Substitutions in an antibody Fv against a bacterial toxin

The target is a toxin from Gammaproteobacteria: MNRRYQLRQHAKDDLEQIWLYSAKQWGKAQANRYLSQLFHCLNQLADDPGLGTNREDLRPGYYSFSILQHRVFYLPNDTGIDVIAIIHQRMDVKSTNI

The starting heavy chain (HC) and light chain (LC), each numbered sequentially: VH: EVQLVQSGAEVKKPGASVKVSCKASGYTFTSYIMHWVRQAPGQGLEWIGGIALQYGVTFYRRKFQGRVTMTADTSTSTVYMELSSLRSEDTAVYYCARTDFRSRKRIYWGQGTLVTVSS VL: DVQVTQSPSSLSASVGDRVTITCRSSESNPWLLLLLQISWYLHKPGKAPQLLIYEDSNRASGVPDRFSGSGSGTDFTLTISSLQPEDFATYYCQQNILHPWTFGQGTKVEIK

Computed backbone of the complex, before any changes:
Amino acid sequence: MNRRYQLRQHAKDDLEQIWLYSAKQWGKAQANRYLSQLFHCLNQLADDPGLGTNREDLRPGYYSFSILQHRVFYLPNDTGIDVIAIIHQRMDVKSTNI
Amino acid sequence: EVQLVQSGAEVKKPGASVKVSCKASGYTFTSYIMHWVRQAPGQGLEWIGGIALQYGVTFYRRKFQGRVTMTADTSTSTVYMELSSLRSEDTAVYYCARTDFRSRKRIYWGQGTLVTVSS
Amino acid sequence: DVQVTQSPSSLSASVGDRVTITCRSSESNPWLLLLLQISWYLHKPGKAPQLLIYEDSNRASGVPDRFSGSGSGTDFTLTISSLQPEDFATYYCQQNILHPWTFGQGTKVEIK
Repeated sequence: MNRRYQLRQHAKDDLEQIWLYSAKQWGKAQANRYLSQLFHCLNQLADDPGLGTNREDLRPGYYSFSILQHRVFYLPNDTGIDVIAIIHQRMDVKSTNI
Repeated sequence: EVQLVQSGAEVKKPGASVKVSCKASGYTFTSYIMHWVRQAPGQGLEWIGGIALQYGVTFYRRKFQGRVTMTADTSTSTVYMELSSLRSEDTAVYYCARTDFRSRKRIYWGQGTLVTVSS
Repeated sequence: DVQVTQSPSSLSASVGDRVTITCRSSESNPWLLLLLQISWYLHKPGKAPQLLIYEDSNRASGVPDRFSGSGSGTDFTLTISSLQPEDFATYYCQQNILHPWTFGQGTKVEIK
């Protein structure tokens, strides 16, 4: 049985912002490679959702895990993970942001 | 309320260039993409390209690559589209349009700018 | 560039009819498909396009509930459950996240 991830709208918006920033800094080709790496790591996280850190401080059932230069916030489910947000690892996160 | 006001109609000869402006007014966040869309007489809507204002990253439809340049002046909240090597087929109404970051349920359109390329 | 193909190109219908318009994206990259979203517009001559549906299935503000969007992956549908006289227009689908905005060729809805 293959585990999968799904992206909430906020996470899709985050990915667009990550791509735009990366494209400005390193060019479109590198931005595409960075996103491809993020998606690959999300698949790996979906296969083992317990790798993350519990984030009950933000919301019940939330987890986070660092991938590359970003922190992924997610909820485990029966088929893998539900990706809530993808935030740069240096940014503060509040429950109102997720 | 955001309003987009475009520059006035232009009449150009084949081979010339045109530069259309789109000025945003009202409360504005810099985190948006300004798009340019045109409609030639009897044709459908055609996306030309866009510019992500926060980063200055541009996207052009391949058909226009090499003939279009999009720029922004964030101090005046104005975006420009310049189309060069004009042909009669470029006669169209040109629209700027934007979506706000994190809210795609609303899109703002400029009033349109008629560009006529006389043969 | 990714293309978005609408079907049909035109149709004739009567007031009260159920109208269905389909839209297919040519996007093939698996990770871009996870981000792909479709908007639907109504366009009448002399006016700017009017947003009807965003993010595949959400009605824009002020849009009547007879308009609905559905679909996922590469295949999307706009449905008008009961066509009204003001619904004669050209309808466009448009894909928009991380992709160039790409409009379908349009579907003209005419009174029978």

However plausible they seem, all structures and binding effects here are predictions, not measurements.

Q: Is predicted binding lower or higher after LC L35R?

A: Much lower. The leucine rests against target K12, L15 and F39, whereas the mutant cannot be placed reliably. A charged side chain probably suits this largely nonpolar patch poorly. The parent sequence, meaning the best design so far, stays unchanged.

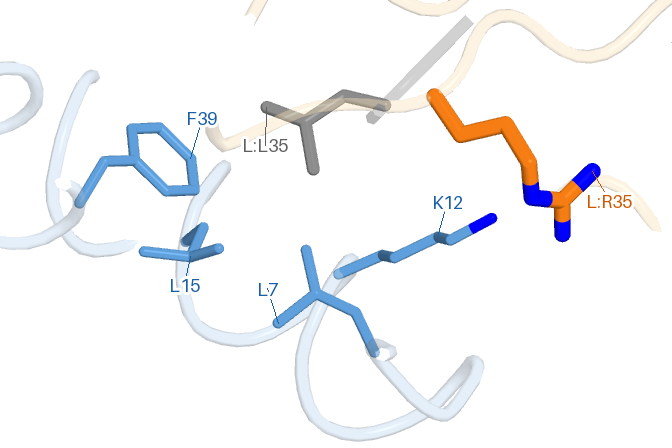
LC L35R is overlaid on the parent pose near target L7, K12, L15 and F39, with the old side chain gray, the new orange and the target blue. These views use one predicted model apiece and draw its polar contacts as dashes; the description keeps to bonds found in a majority of the models.

Q: Does LC Q37R affect binding?

A: It seems to: predicted binding weakens sharply, so glutamine stays. It hydrogen-bonds to target Q9, while the mutant has no dependable binding geometry. Arginine may be too long here, or repelled by target K12.

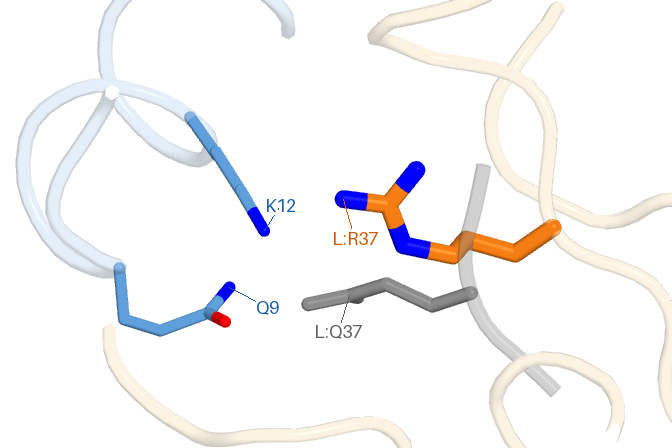
LC Q37R is shown with target Q9 and K12.

Q: How would you characterise the impact of HC F101L on the bound state?

A: The modelled complex is stabilised. Phenylalanine lies against polar target Q17; leucine instead meets target L20, plausibly a better hydrophobic match. Although HC R102 loses its packing with target H10, and LC I97 with target E16, this mutant becomes the parent sequence.

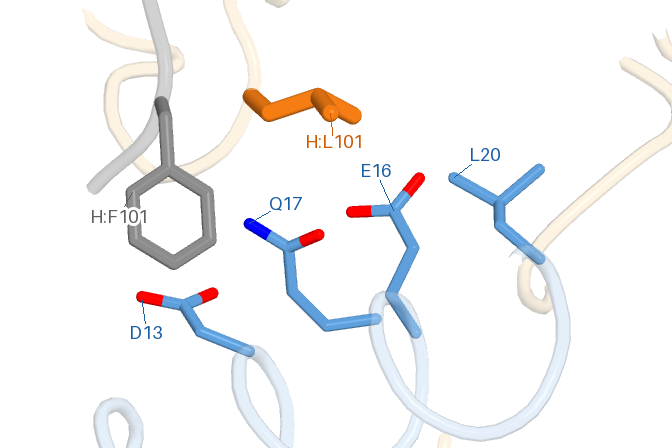
HC F101L is shown with target D13, E16, Q17 and L20.

Q: Is the mutant combining HC A52V, Q54Y and T58W a weaker or stronger partner?

A: Apparently neither, by prediction, and it is not kept. Valine touches target L20 as alanine does, but HC 54 loses a glancing contact with target K24 and HC 58 its backbone hydrogen bond to target K28. HC Y55 shifts from target K24 to Q17, while LC I97 and H99 gain packing with target E16 and L20 respectively. Gains and losses may cancel.

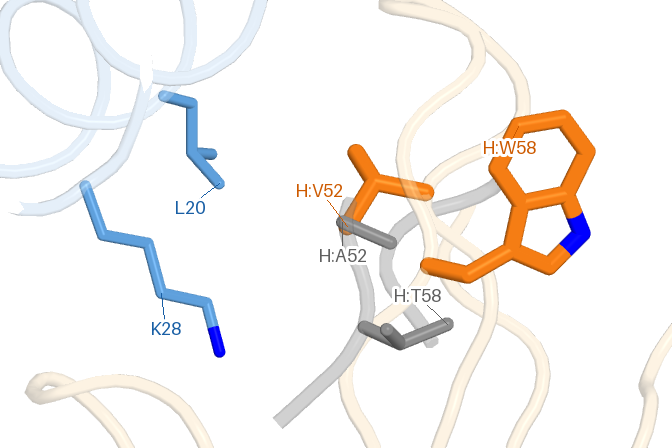
HC A52V and T58W are shown with target L20 and K28.

Q: Is predicted binding lower or higher after HC Q54K?

A: Neither; it is essentially the same, and glutamine stays. It only grazes target K24, and lysine finds no lasting partner, suggesting that this position matters little. LC I97 regains contact with target E16 without evident benefit.

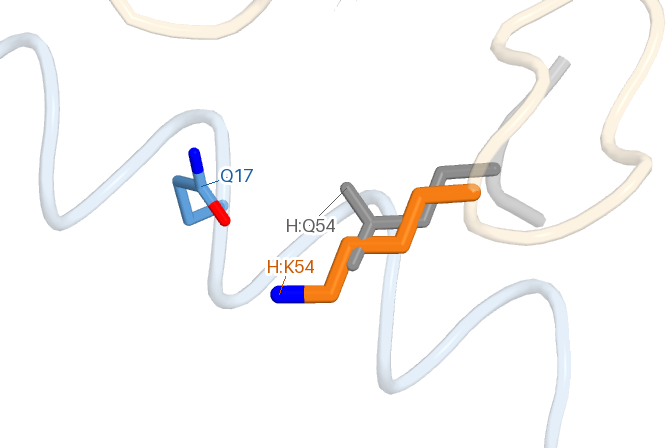
HC Q54K is shown with target Q17.

Q: Do HC I33K, HC R104H and LC P30F together affect binding?

A: They seem to: predicted binding weakens greatly, and all are dropped. In the parent sequence, HC I33 brushes target E16, HC R104 forms salt bridges with target D13 and E16, and LC P30 touches target M1. No reliable complex emerges for the mutant. Mostly neutral histidine would likely forfeit the salt bridges, but no single substitution can be blamed.

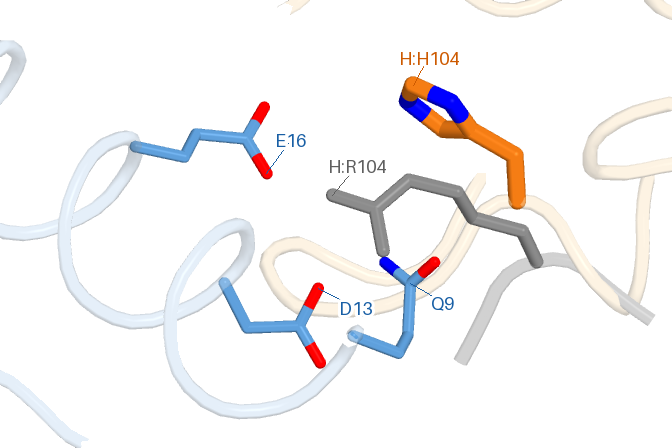
HC R104H is overlaid on the parent pose near target Q9, D13 and E16.

Q: What does HC F59Y do to the bound state?

A: It is predicted to destabilise it, so phenylalanine stays. Faint contacts with target L20 and K28 give way to firmer packing against L20, but LC H99 loses its hydrogen bond to target E16. The added hydroxyl may nudge the neighbouring interface out of position.

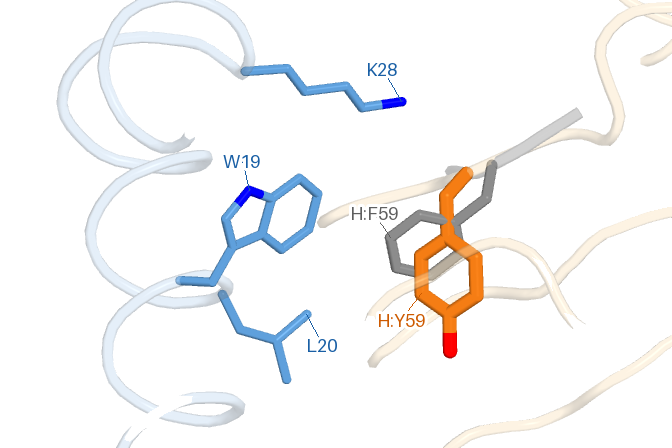
HC F59Y is shown with target W19, L20 and K28.

Q: Is the HC L101H mutant a weaker or stronger partner?

A: Weaker, the prediction suggests, and leucine remains. Histidine gives up the contact with target L20, and HC R102 loses its packing with target D13 and salt bridge to D14. Leucine may help position this loop better than either ring tried here.

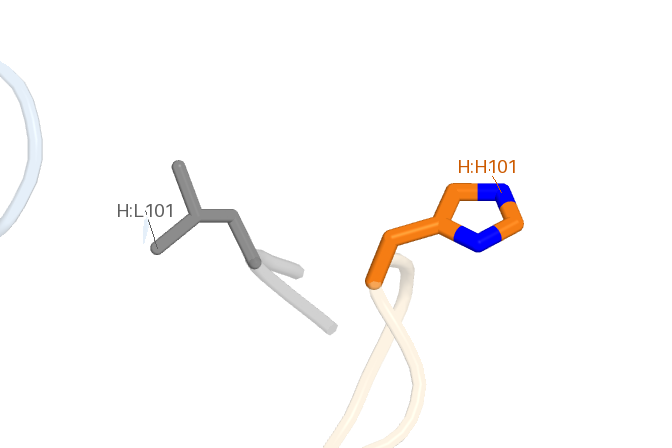
HC L101H is shown with the parent laid onto the mutant pose and no target residue close enough to draw.

Q: Is predicted binding lower or higher after HC R102K?

A: Lower, so arginine stays. It lies along target D13 and Q17 and forms a salt bridge with D14, whereas lysine merely skims D13. Positive charge alone seems insufficient without arginine's reach and broad guanidinium group.

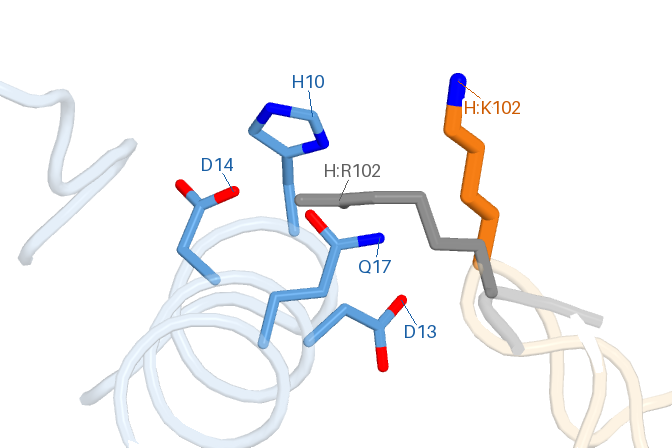
HC R102K is shown with target H10, D13, D14 and Q17.

Q: Does LC L36Y affect binding?

A: It seems to: predicted binding weakens, and leucine is retained. Both side chains scarcely reach target K12, so the contacts do not explain the result.

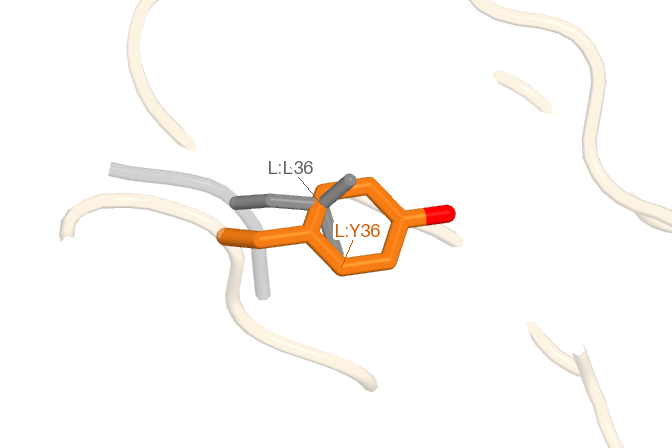
LC L36Y is shown with no target residue close enough to draw.

Q: How would you characterise the impact of HC R102Y?

A: The modelled bound state is strongly destabilised, and arginine again stays. Its contacts with target D13, D14 and Q17 give way to an uncertain placement of the whole binder. Neutral tyrosine cannot form the salt bridge and may fit this acidic patch badly.

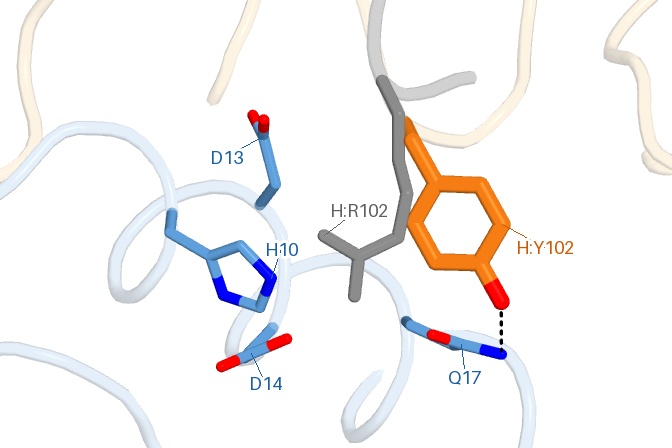
HC R102Y is shown with target H10, D13, D14 and Q17.

Q: Is the LC E55V mutant a weaker or stronger partner?

A: Weaker, as modelled, so it is set aside. Glutamate sits against target Q9, which valine hardly reaches, probably because it is shorter. A new backbone hydrogen bond between LC L34 and target K12 does not compensate.

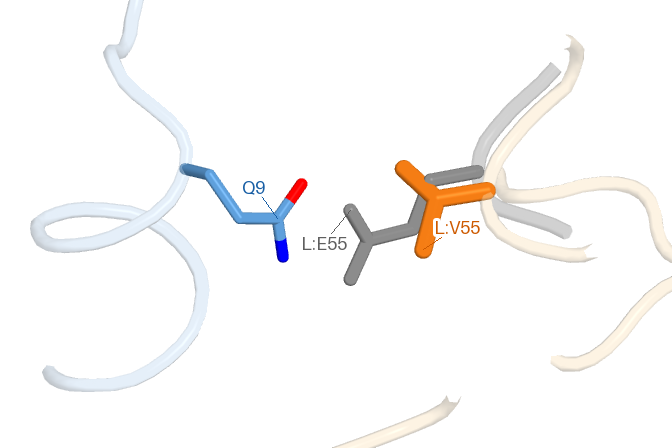
LC E55V is shown with target Q9.

Q: Is predicted binding lower or higher after LC E55G?

A: Lower, and glutamate stays. Glycine loses the contact with target Q9. Together with the valine result, this suggests a need for a longer, polar side chain.

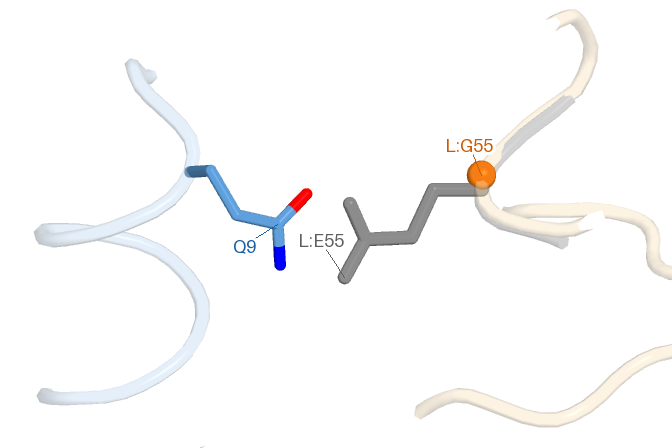
LC E55G is shown with target Q9.

Q: Does HC S103G affect binding?

A: It seems to: predicted binding improves, and the substitution joins the parent sequence. Serine has no consistent contact, while glycine lightly touches target D13. LC I97 regains target E16, though HC A52 loses target L20. Glycine's flexibility may help the loop settle between its flanking arginines.

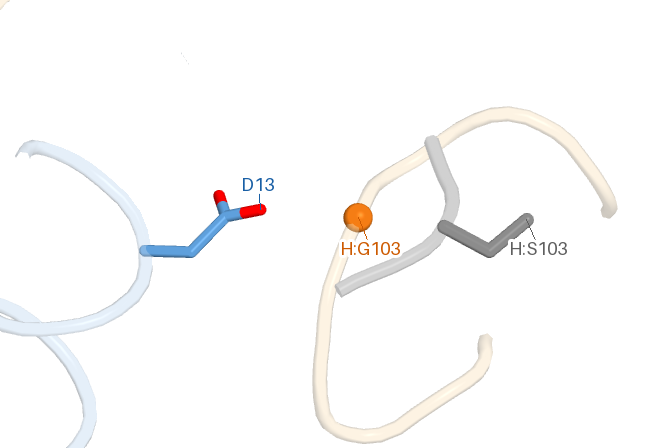
HC S103G is shown with target D13.

Q: What is the impact of LC I97V on the bound state?

A: It is greatly destabilised in the prediction, so isoleucine stays. That residue nestles against target K12 and E16, while the mutant has no trustworthy pose. Lost packing may contribute, but hardly explains so large an effect from one carbon.

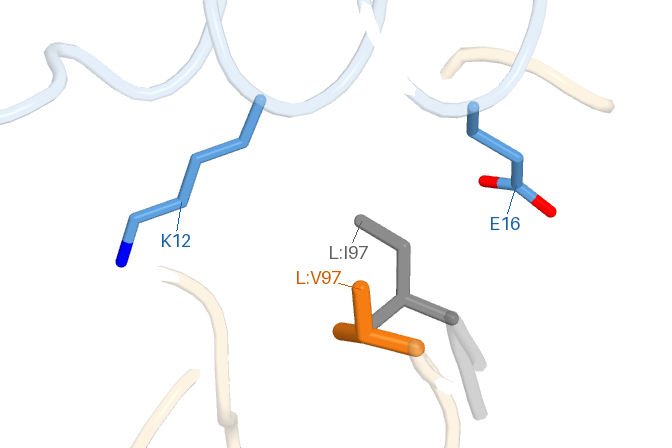
LC I97V is shown with target K12 and E16.

Q: Is the mutant combining HC D100G, LC L34S and LC N96S a weaker or stronger partner?

A: Much stronger, by prediction, and it becomes the parent sequence. LC S34 keeps leucine's packing against target Y5 and adds a hydrogen bond to it. HC 100 and LC 96 have no stable target contact before or after.

Elsewhere, HC A52 and V57 gain packing with target L20, and HC F59 with target W19, while LC E55 is no longer close to the like charge of target D13. HC L101 loses a backbone hydrogen bond to target Q17, and LC W31 its contact with target N43. Removing an aspartate may also suit the acidic surface, but the substitutions' separate contributions are unknown.

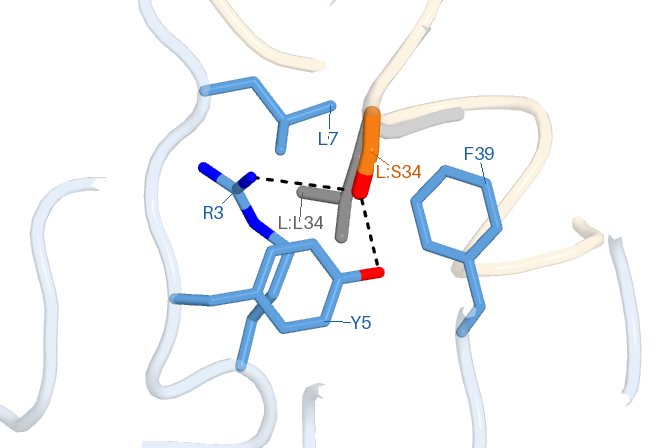
LC L34S is shown with target R3, Y5, L7 and F39.

Q: Is predicted binding lower or higher after HC R104Y?

A: Much lower, so arginine stays. Its salt bridge to target E16 becomes a marginal touch, and HC R102 and LC H99 lose hydrogen bonds to the backbone of target H10 and E16 respectively. LC L98 gains contact with target L35, but the charge pair probably matters more.

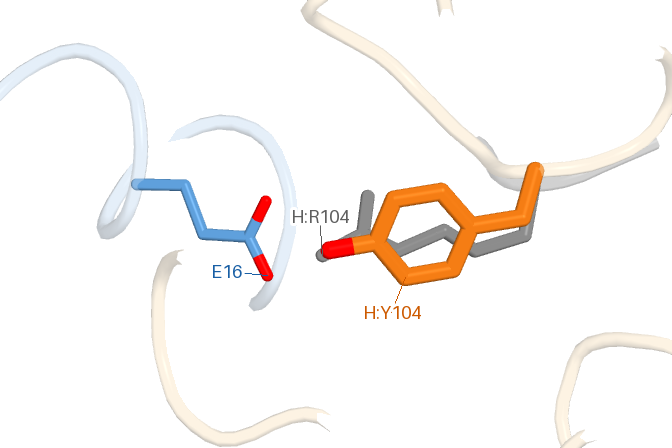
HC R104Y is shown with target E16.

Q: Does HC S31D affect binding?

A: It doesn't appear to in the prediction, and serine stays. Neither residue steadily engages the target, which probably explains the tolerance.

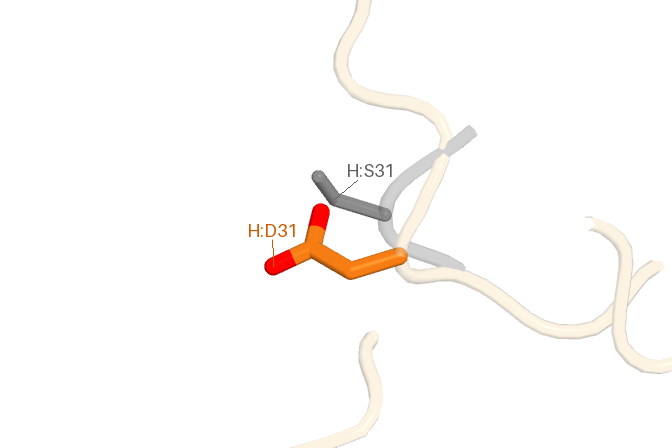
HC S31D is shown with no target residue close enough to draw.

The best design carries HC D100G, F101L and S103G with LC L34S and N96S, and is predicted to bind far better than the start: VH: EVQLVQSGAEVKKPGASVKVSCKASGYTFTSYIMHWVRQAPGQGLEWIGGIALQYGVTFYRRKFQGRVTMTADTSTSTVYMELSSLRSEDTAVYYCARTGLRGRKRIYWGQGTLVTVSS VL: DVQVTQSPSSLSASVGDRVTITCRSSESNPWLLSLLQISWYLHKPGKAPQLLIYEDSNRASGVPDRFSGSGSGTDFTLTISSLQPEDFATYYCQQSILHPWTFGQGTKVEIK

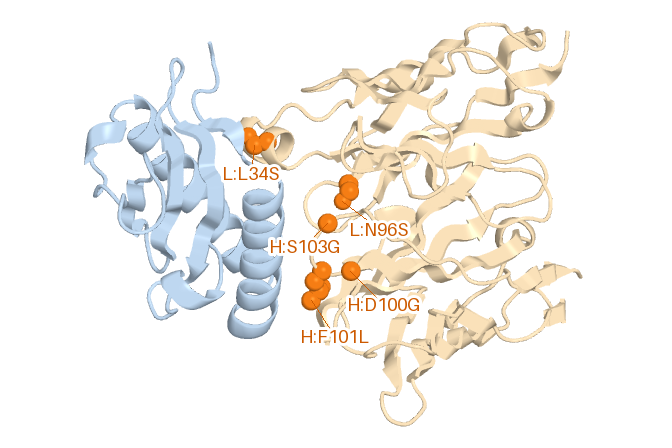
The final complex shows the target in pale blue and the binder in pale orange, with changed side chains as orange spheres.

The predictions favour arginines at HC 102 and 104, pairing with target D14 and E16 respectively. Beside them they prefer leucine at HC 101, which ends up against target Q17, and glycine at HC 103, whose backbone hydrogen-bonds to target D13 in the final model.

They also favour covering the target's hydrophobic patches with nonpolar or aromatic side chains. HC A52, Y55, V57 and F59 and LC L98 and H99 gather around target W19 and L20, while LC W31 and L35 cover target F39. Polar LC Q37 and E55 meet target Q9. LC S34 hydrogen-bonds to target Y5 and is favoured as a set with HC G100 and LC S96.

The predictions argue against replacing either arginine, putting arginine at LC 35 or 37, shortening LC E55 or I97, and placing histidine at HC 101 or tyrosine at HC 59 or LC 36.